Target, an Asp23/Gls24 family protein from Actinophytocola: MTAATDLVHDLLAALAGVPGLRPATPVATGRAPWGWNRDAMAIDLNPAVSRGADAGHTVVVRVVATQLPLPPLVRRAEQALSAVLATSELPVTRLRLEVTDLDGAAFA

Starting nanobody: EVQLVESGGGVVQPGGSLRLSCAASGFTFSRTIMYWYRQAAGIERELIASINSGGRANYVDSVKGRFTISRDNSENTMYLQMNSLRAEDTGLYYCASLDSEIDLNGGSVKDYWGQGTLVTVSS

Nothing was tested at the bench; every structure and every change in binding is a model's prediction.

## Mutant 1: Y35W/Y59I/I102D

The binder's Y35 lay against target L70 and L102, Y59 grazed target F107, and I102 rested on target E78 and L95. With all three swapped, predicted binding was weaker, and the model found no reliable pose. An aspartate beside the acidic target E78 may have been repelled, although the swaps were not separated.

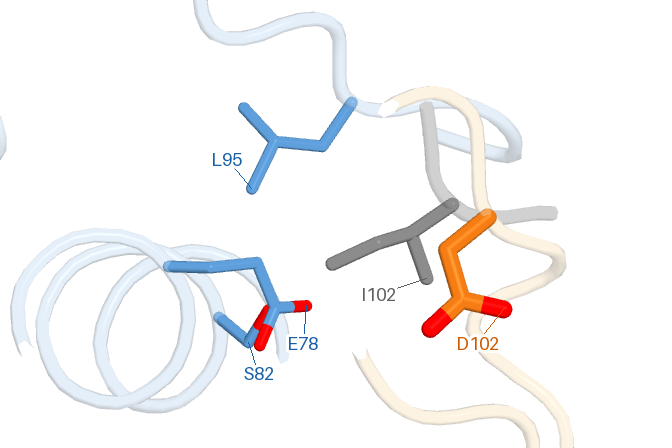
I102D beside target E78, S82 and L95, with the old side chain gray, the new one orange and target residues blue. In every panel, a dashed line is a polar contact in that particular model; the text follows the consensus of the predictions, so the two can differ.

## Mutant 2: I33V/R56D/D99T

Binder I33 covered target V99, T100 and D101, while R56 and D99 formed salt bridges to target D101 and R96, respectively. Predicted binding was about the same, and the starting sequence remained the working design. Valine kept to the same patch and threonine leaned on target R96, but both bridges disappeared. New contacts with target V99, and relief of repulsion from target E98, may have compensated.

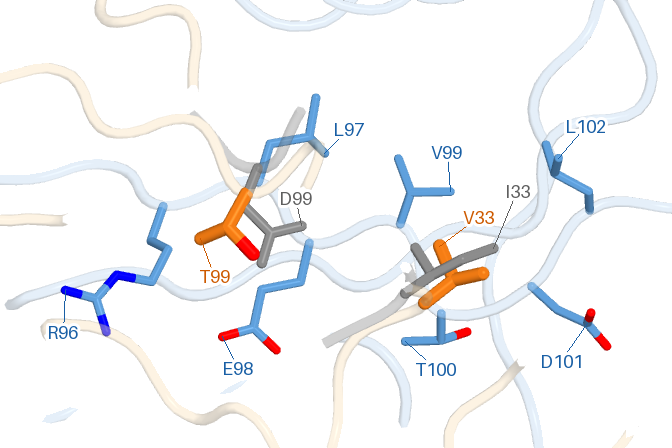
I33V and D99T along target residues R96 to L102.

## Mutant 3: N52S

In CDR2, N52 touched target D101 and hydrogen-bonded to it. Serine made a poorer predicted binder that could not be placed with confidence. The shorter side chain probably failed to reach the carboxylate.

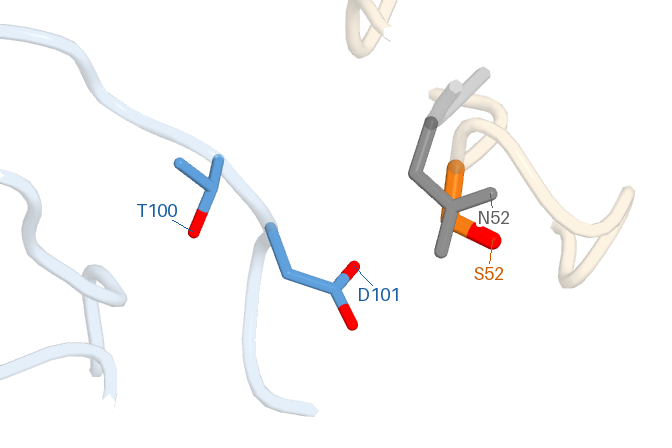
N52S near target T100 and D101.

## Mutant 4: I102L

In CDR3, I102 paired its backbone with target L95 and also touched target E78. Leucine left predicted binding essentially unchanged and was not adopted. The backbone hydrogen bond survived while the packing faded, suggesting that isoleucine's exact shape was dispensable.

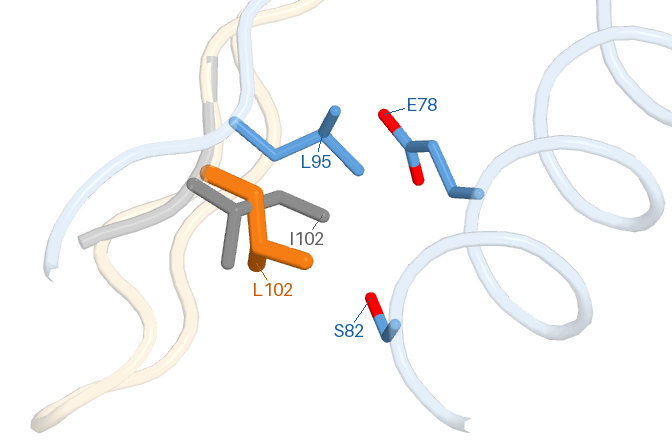
I102L beside target E78, S82 and L95.

## Mutant 5: I33Y

Tyrosine replaced I33, the CDR1 residue lying across target V99 to D101. By the model, this mutant was less likely to bind. No dependable pose emerged, perhaps because a rigid ring did not fit so close to the target chain.

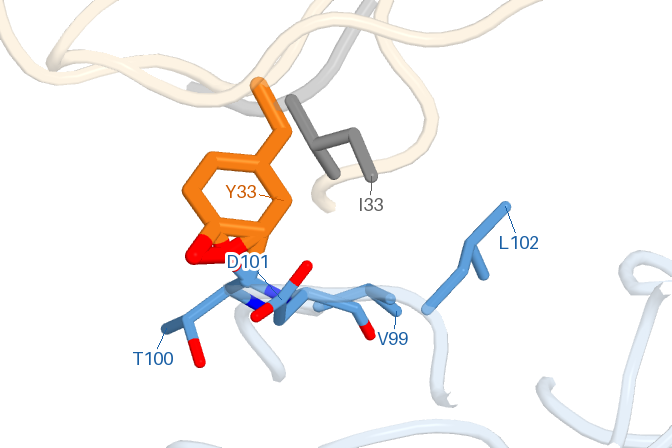
I33Y against target V99 to L102.

## Mutant 6: R31Y/N52Y/I102V

Binder R31 had no lasting contact, N52 hydrogen-bonded to target D101, and I102 met target E78 and L95. Predicted binding weakened, and the pose became uncertain. Loss of the asparagine was a plausible cause, given N52S, though the other swaps may have contributed.

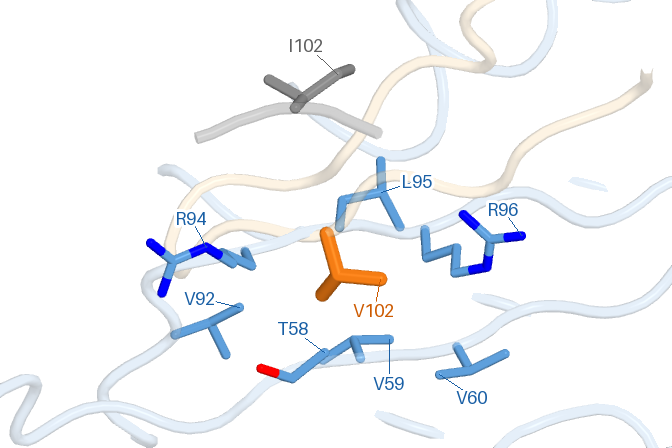
I102V, with the mutant laid onto the working design's pose, shown with target V92, R94, L95 and R96.

## Mutant 7: I33L/L98G/N105R

Binder I33 sat on target V99 to D101, L98 touched target L70, and N105 brushed target T93. Predicted binding was stronger, and this became the working design. L33 extended its reach to target L102, G98 made a backbone hydrogen bond with target V99, and R105 formed a salt bridge to target D54. Removing the side chain at 98 may have let CDR3 settle closer to the target strand, but no swap could be credited alone.

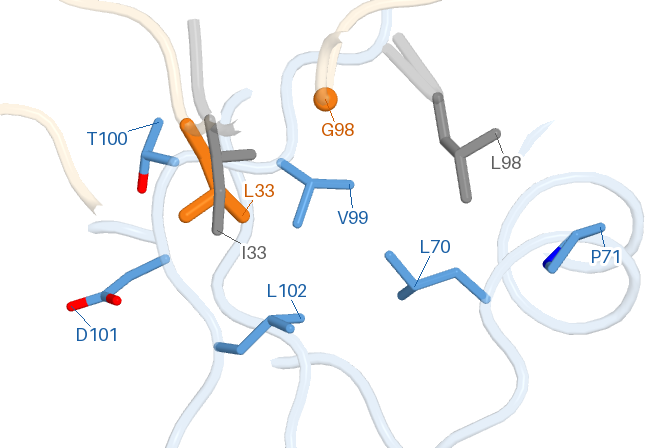
I33L and L98G among target L70, P71 and V99 to L102.

## Mutant 8: L33V/N52F/R105A

In the working design, L33 spanned target V99 to L102, N52 bonded to target D101, and R105 paired with target D54. The mutant was a far poorer predicted binder, with no trustworthy pose. Phenylalanine cannot supply asparagine's side-chain hydrogen bond, and shortening the other two residues may have compounded the loss.

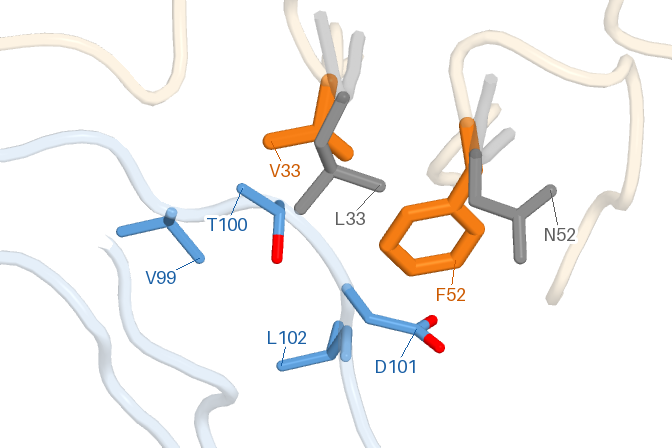
L33V and N52F beside target V99 to L102.

## Mutant 9: L33M/D99G/I102F

Binder L33 lay over target V99 to L102, D99 bridged to target R96, and I102 contacted target E78 and L95. Predicted binding hardly moved, so the working design stood. Methionine and phenylalanine preserved most of the packing, but the salt bridges to target R96 were lost, as was the hydrogen bond from binder S100 to target E78. Removing an acid near target E98 possibly offset this.

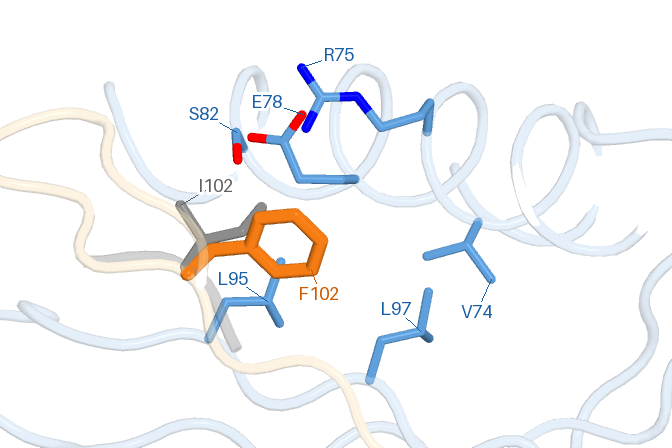
I102F among target V74, E78, S82, L95 and L97.

## Mutant 10: L33T/I102K/L104S

Binder L33 covered target V99 to L102, I102 met target E78 and L95, and L104 nestled against target L85 and V92 to L95. The model rated the mutant much less likely to bind and could not settle its position. Making three hydrophobic contact residues polar probably removed too much nonpolar packing.

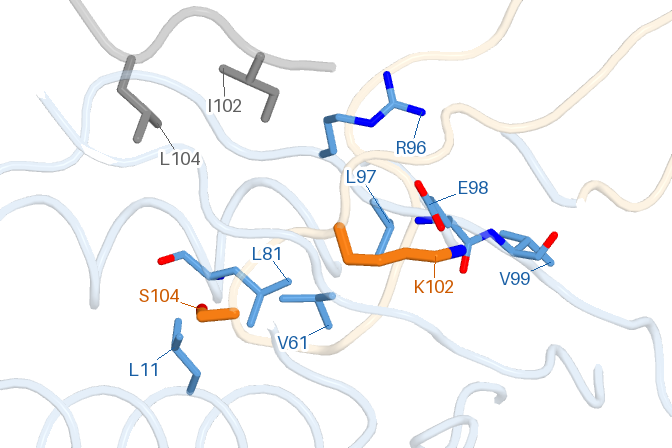
L104S and I102K, with the mutant overlaid on the working design's pose, shown with target L81 and R96 to V99.

## Mutant 11: G98N

Binder G98 hydrogen-bonded to target V99, backbone to backbone. With asparagine, predicted binding was far weaker. No convincing complex formed, and a likely explanation was that a polar side chain crowded the close approach of the two chains.

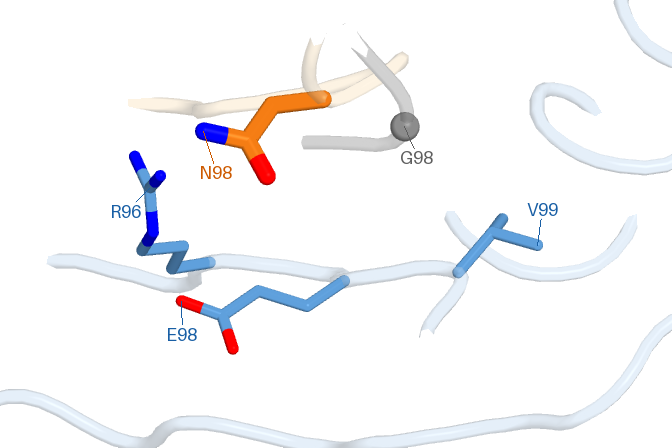
G98N near target R96, E98 and V99.

## Mutant 12: I102L/G106S/V109S

Within CDR3, I102 rested on target E78 and L95, G106 had no stable partner, and V109 skimmed target E78. The result was a better predicted binder, and all three swaps were carried forward. Leucine kept the old contacts, S106 stayed unengaged, and S109 gained a hydrogen bond to target E78. Since I102L alone had been neutral earlier, that bond was the likeliest source of the gain, though it was not isolated.

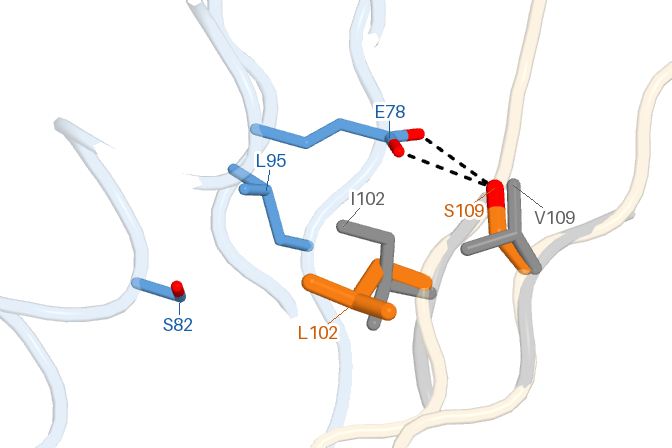
I102L and V109S around target E78, S82 and L95.

## Mutant 13: G98A

This swap added a methyl group to binder G98, the backbone partner of target V99. Predicted binding was weaker. Alanine touched that valine but lost the hydrogen bond, suggesting that even a small side chain held the backbones apart.

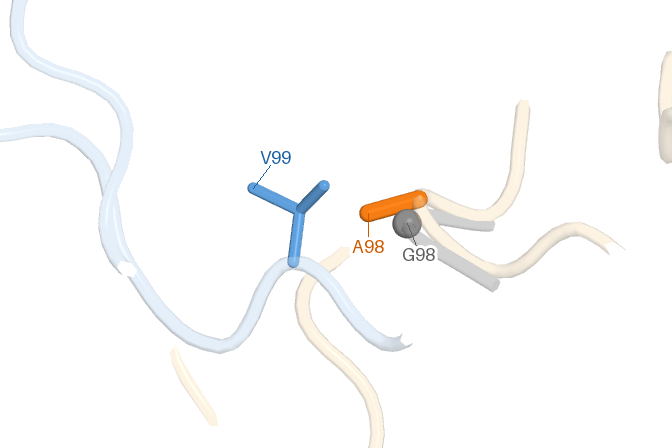
G98A next to target V99.

## Mutant 14: K110P

K110, late in CDR3, made no persistent contact with the target. Proline left the nanobody less likely to bind, by the model. It made no steady contact either, so the contacts did not explain the result; proline may have distorted the loop.

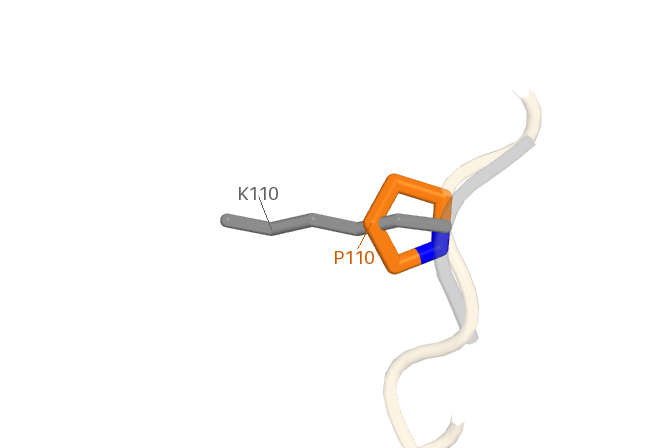
K110P, with no target residue close enough to draw.

## Mutant 15: L33R

Binder L33 presented a nonpolar surface to target V99 through L102. Arginine gave much weaker predicted binding. It formed a salt bridge with target D101, but no longer covered target V99 and L102, and binder N52 and R56 lost their hydrogen bonds. The new charge pair apparently could not repay the disruption around it.

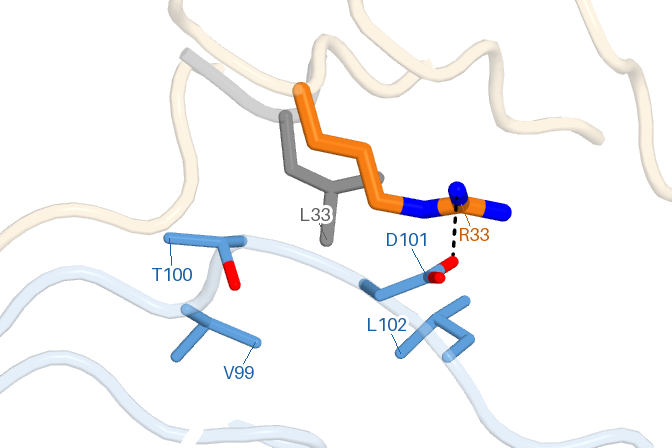
R33 replacing binder L33 beside target V99 to L102.

## Mutant 16: Y35G

The ring of binder Y35 leaned on target L70 and L102. Glycine produced a much poorer predicted binder, without a credible pose. Deleting the side chain probably left a gap beside these leucines or loosened the nanobody's own strand.

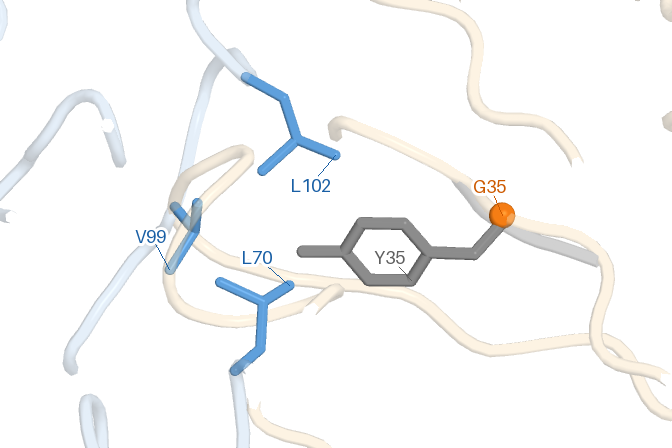
Y35G, superimposed on the working design's pose, near target L70, V99 and L102.

## Mutant 17: Y35L

The same tyrosine, against target L70 and L102, was next changed to leucine. Predicted binding became far stronger, and the swap entered the working design. L35 only grazed those target leucines, so its contacts did not account for the gain. A medium-sized hydrophobic residue may have eased crowding without leaving the void that glycine would.

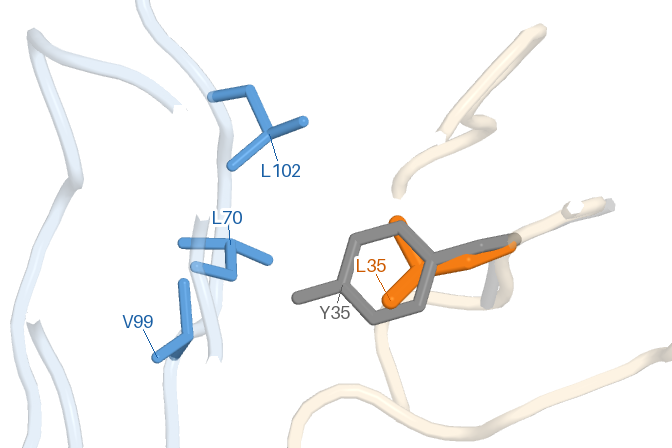
Y35L near target L70, V99 and L102.

## Mutant 18: S50I/G98M/L102Q

Binder S50 touched target L102, G98 bonded to target V99, and the binder's own L102 lay on target E78 and L95. Together the swaps weakened predicted binding. I50 reached target F107 and M98 met target L70, P71 and V99, but the backbone bond at 98 vanished, and Q102 retained only its backbone pairing. The added bulk seemingly did not make up for these losses.

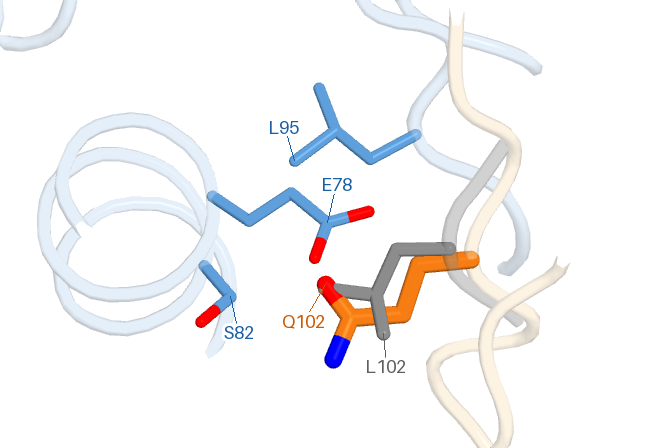
The binder's L102Q beside target E78, S82 and L95.

## Mutant 19: L33H/S100L/R105H

Binder L33 covered target V99 to L102, S100 hydrogen-bonded to target E78 and L97, and R105 now touched only target T93. By the model, binding was far less likely. H33 added hydrogen bonds to the target backbone, H105 kept its contact, and L100 pressed on target V74 and E78. That glutamate lost its bonds to binder positions 100 and 109, and covering it without polar partners may have been costly.

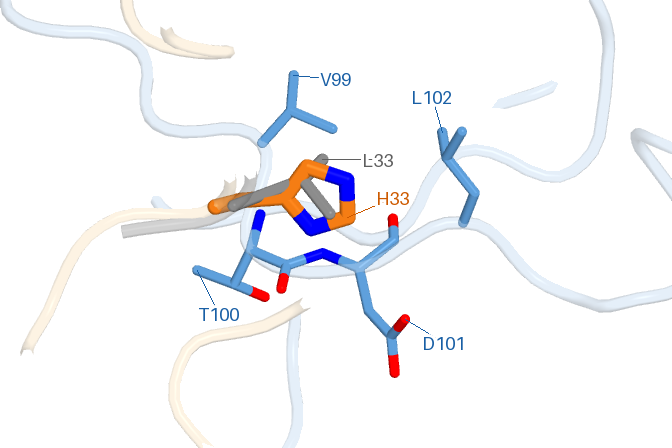
L33H against target V99 to L102.

## What the predictions favored

The best design was mutant 17, a far better predicted binder than the start, with a confidently modelled interface. It carried I33L/Y35L/L98G/I102L/N105R/G106S/V109S.

Its sequence: EVQLVESGGGVVQPGGSLRLSCAASGFTFSRTLMLWYRQAAGIERELIASINSGGRANYVDSVKGRFTISRDNSENTMYLQMNSLRAEDTGLYYCASGDSELDLRSGSSKDYWGQGTLVTVSS

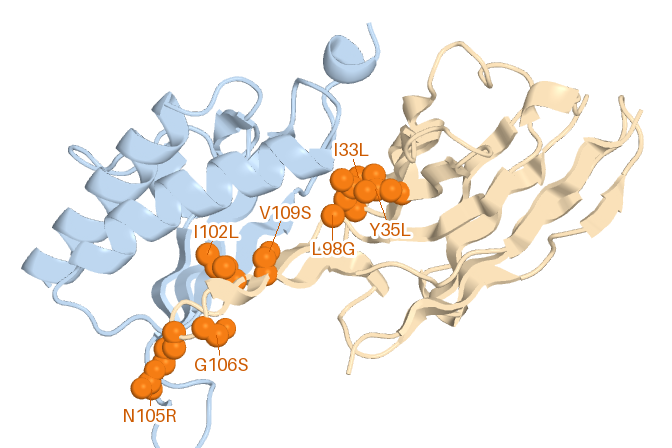
The final complex, with the target pale blue, the binder pale orange and side chains that differ from the start as orange spheres.

The predictions favored a CDR3 running along the target's chain, with binder positions 98, 100, 102 and 104 pairing backbones with target V99, L97, L95 and T93. Glycine suited 98, where even alanine lost the pairing. Hydrophobic residues suited 102 and 104, which lay between the target's strand and helix. Serines at 100 and 109 supplied hydrogen bonds to target E78. The acids at binder 99 and 101 faced target R94 and R96, although their salt bridges appeared negotiable.

Elsewhere on the binder, the model preferred leucine at 35, an aliphatic residue at 33, and asparagine at 52 to meet target D101. Framework residues L47 and V60, never varied, covered target F107.

The predictions argued against tyrosine or arginine at 33, glycine at 35, replacing N52, and proline at 110. Polar residues at 102 and 104 and leucine at 100 also fared badly, though only in combination with other swaps. An extra salt bridge or more packing was not favored when it came at the expense of existing hydrogen bonds.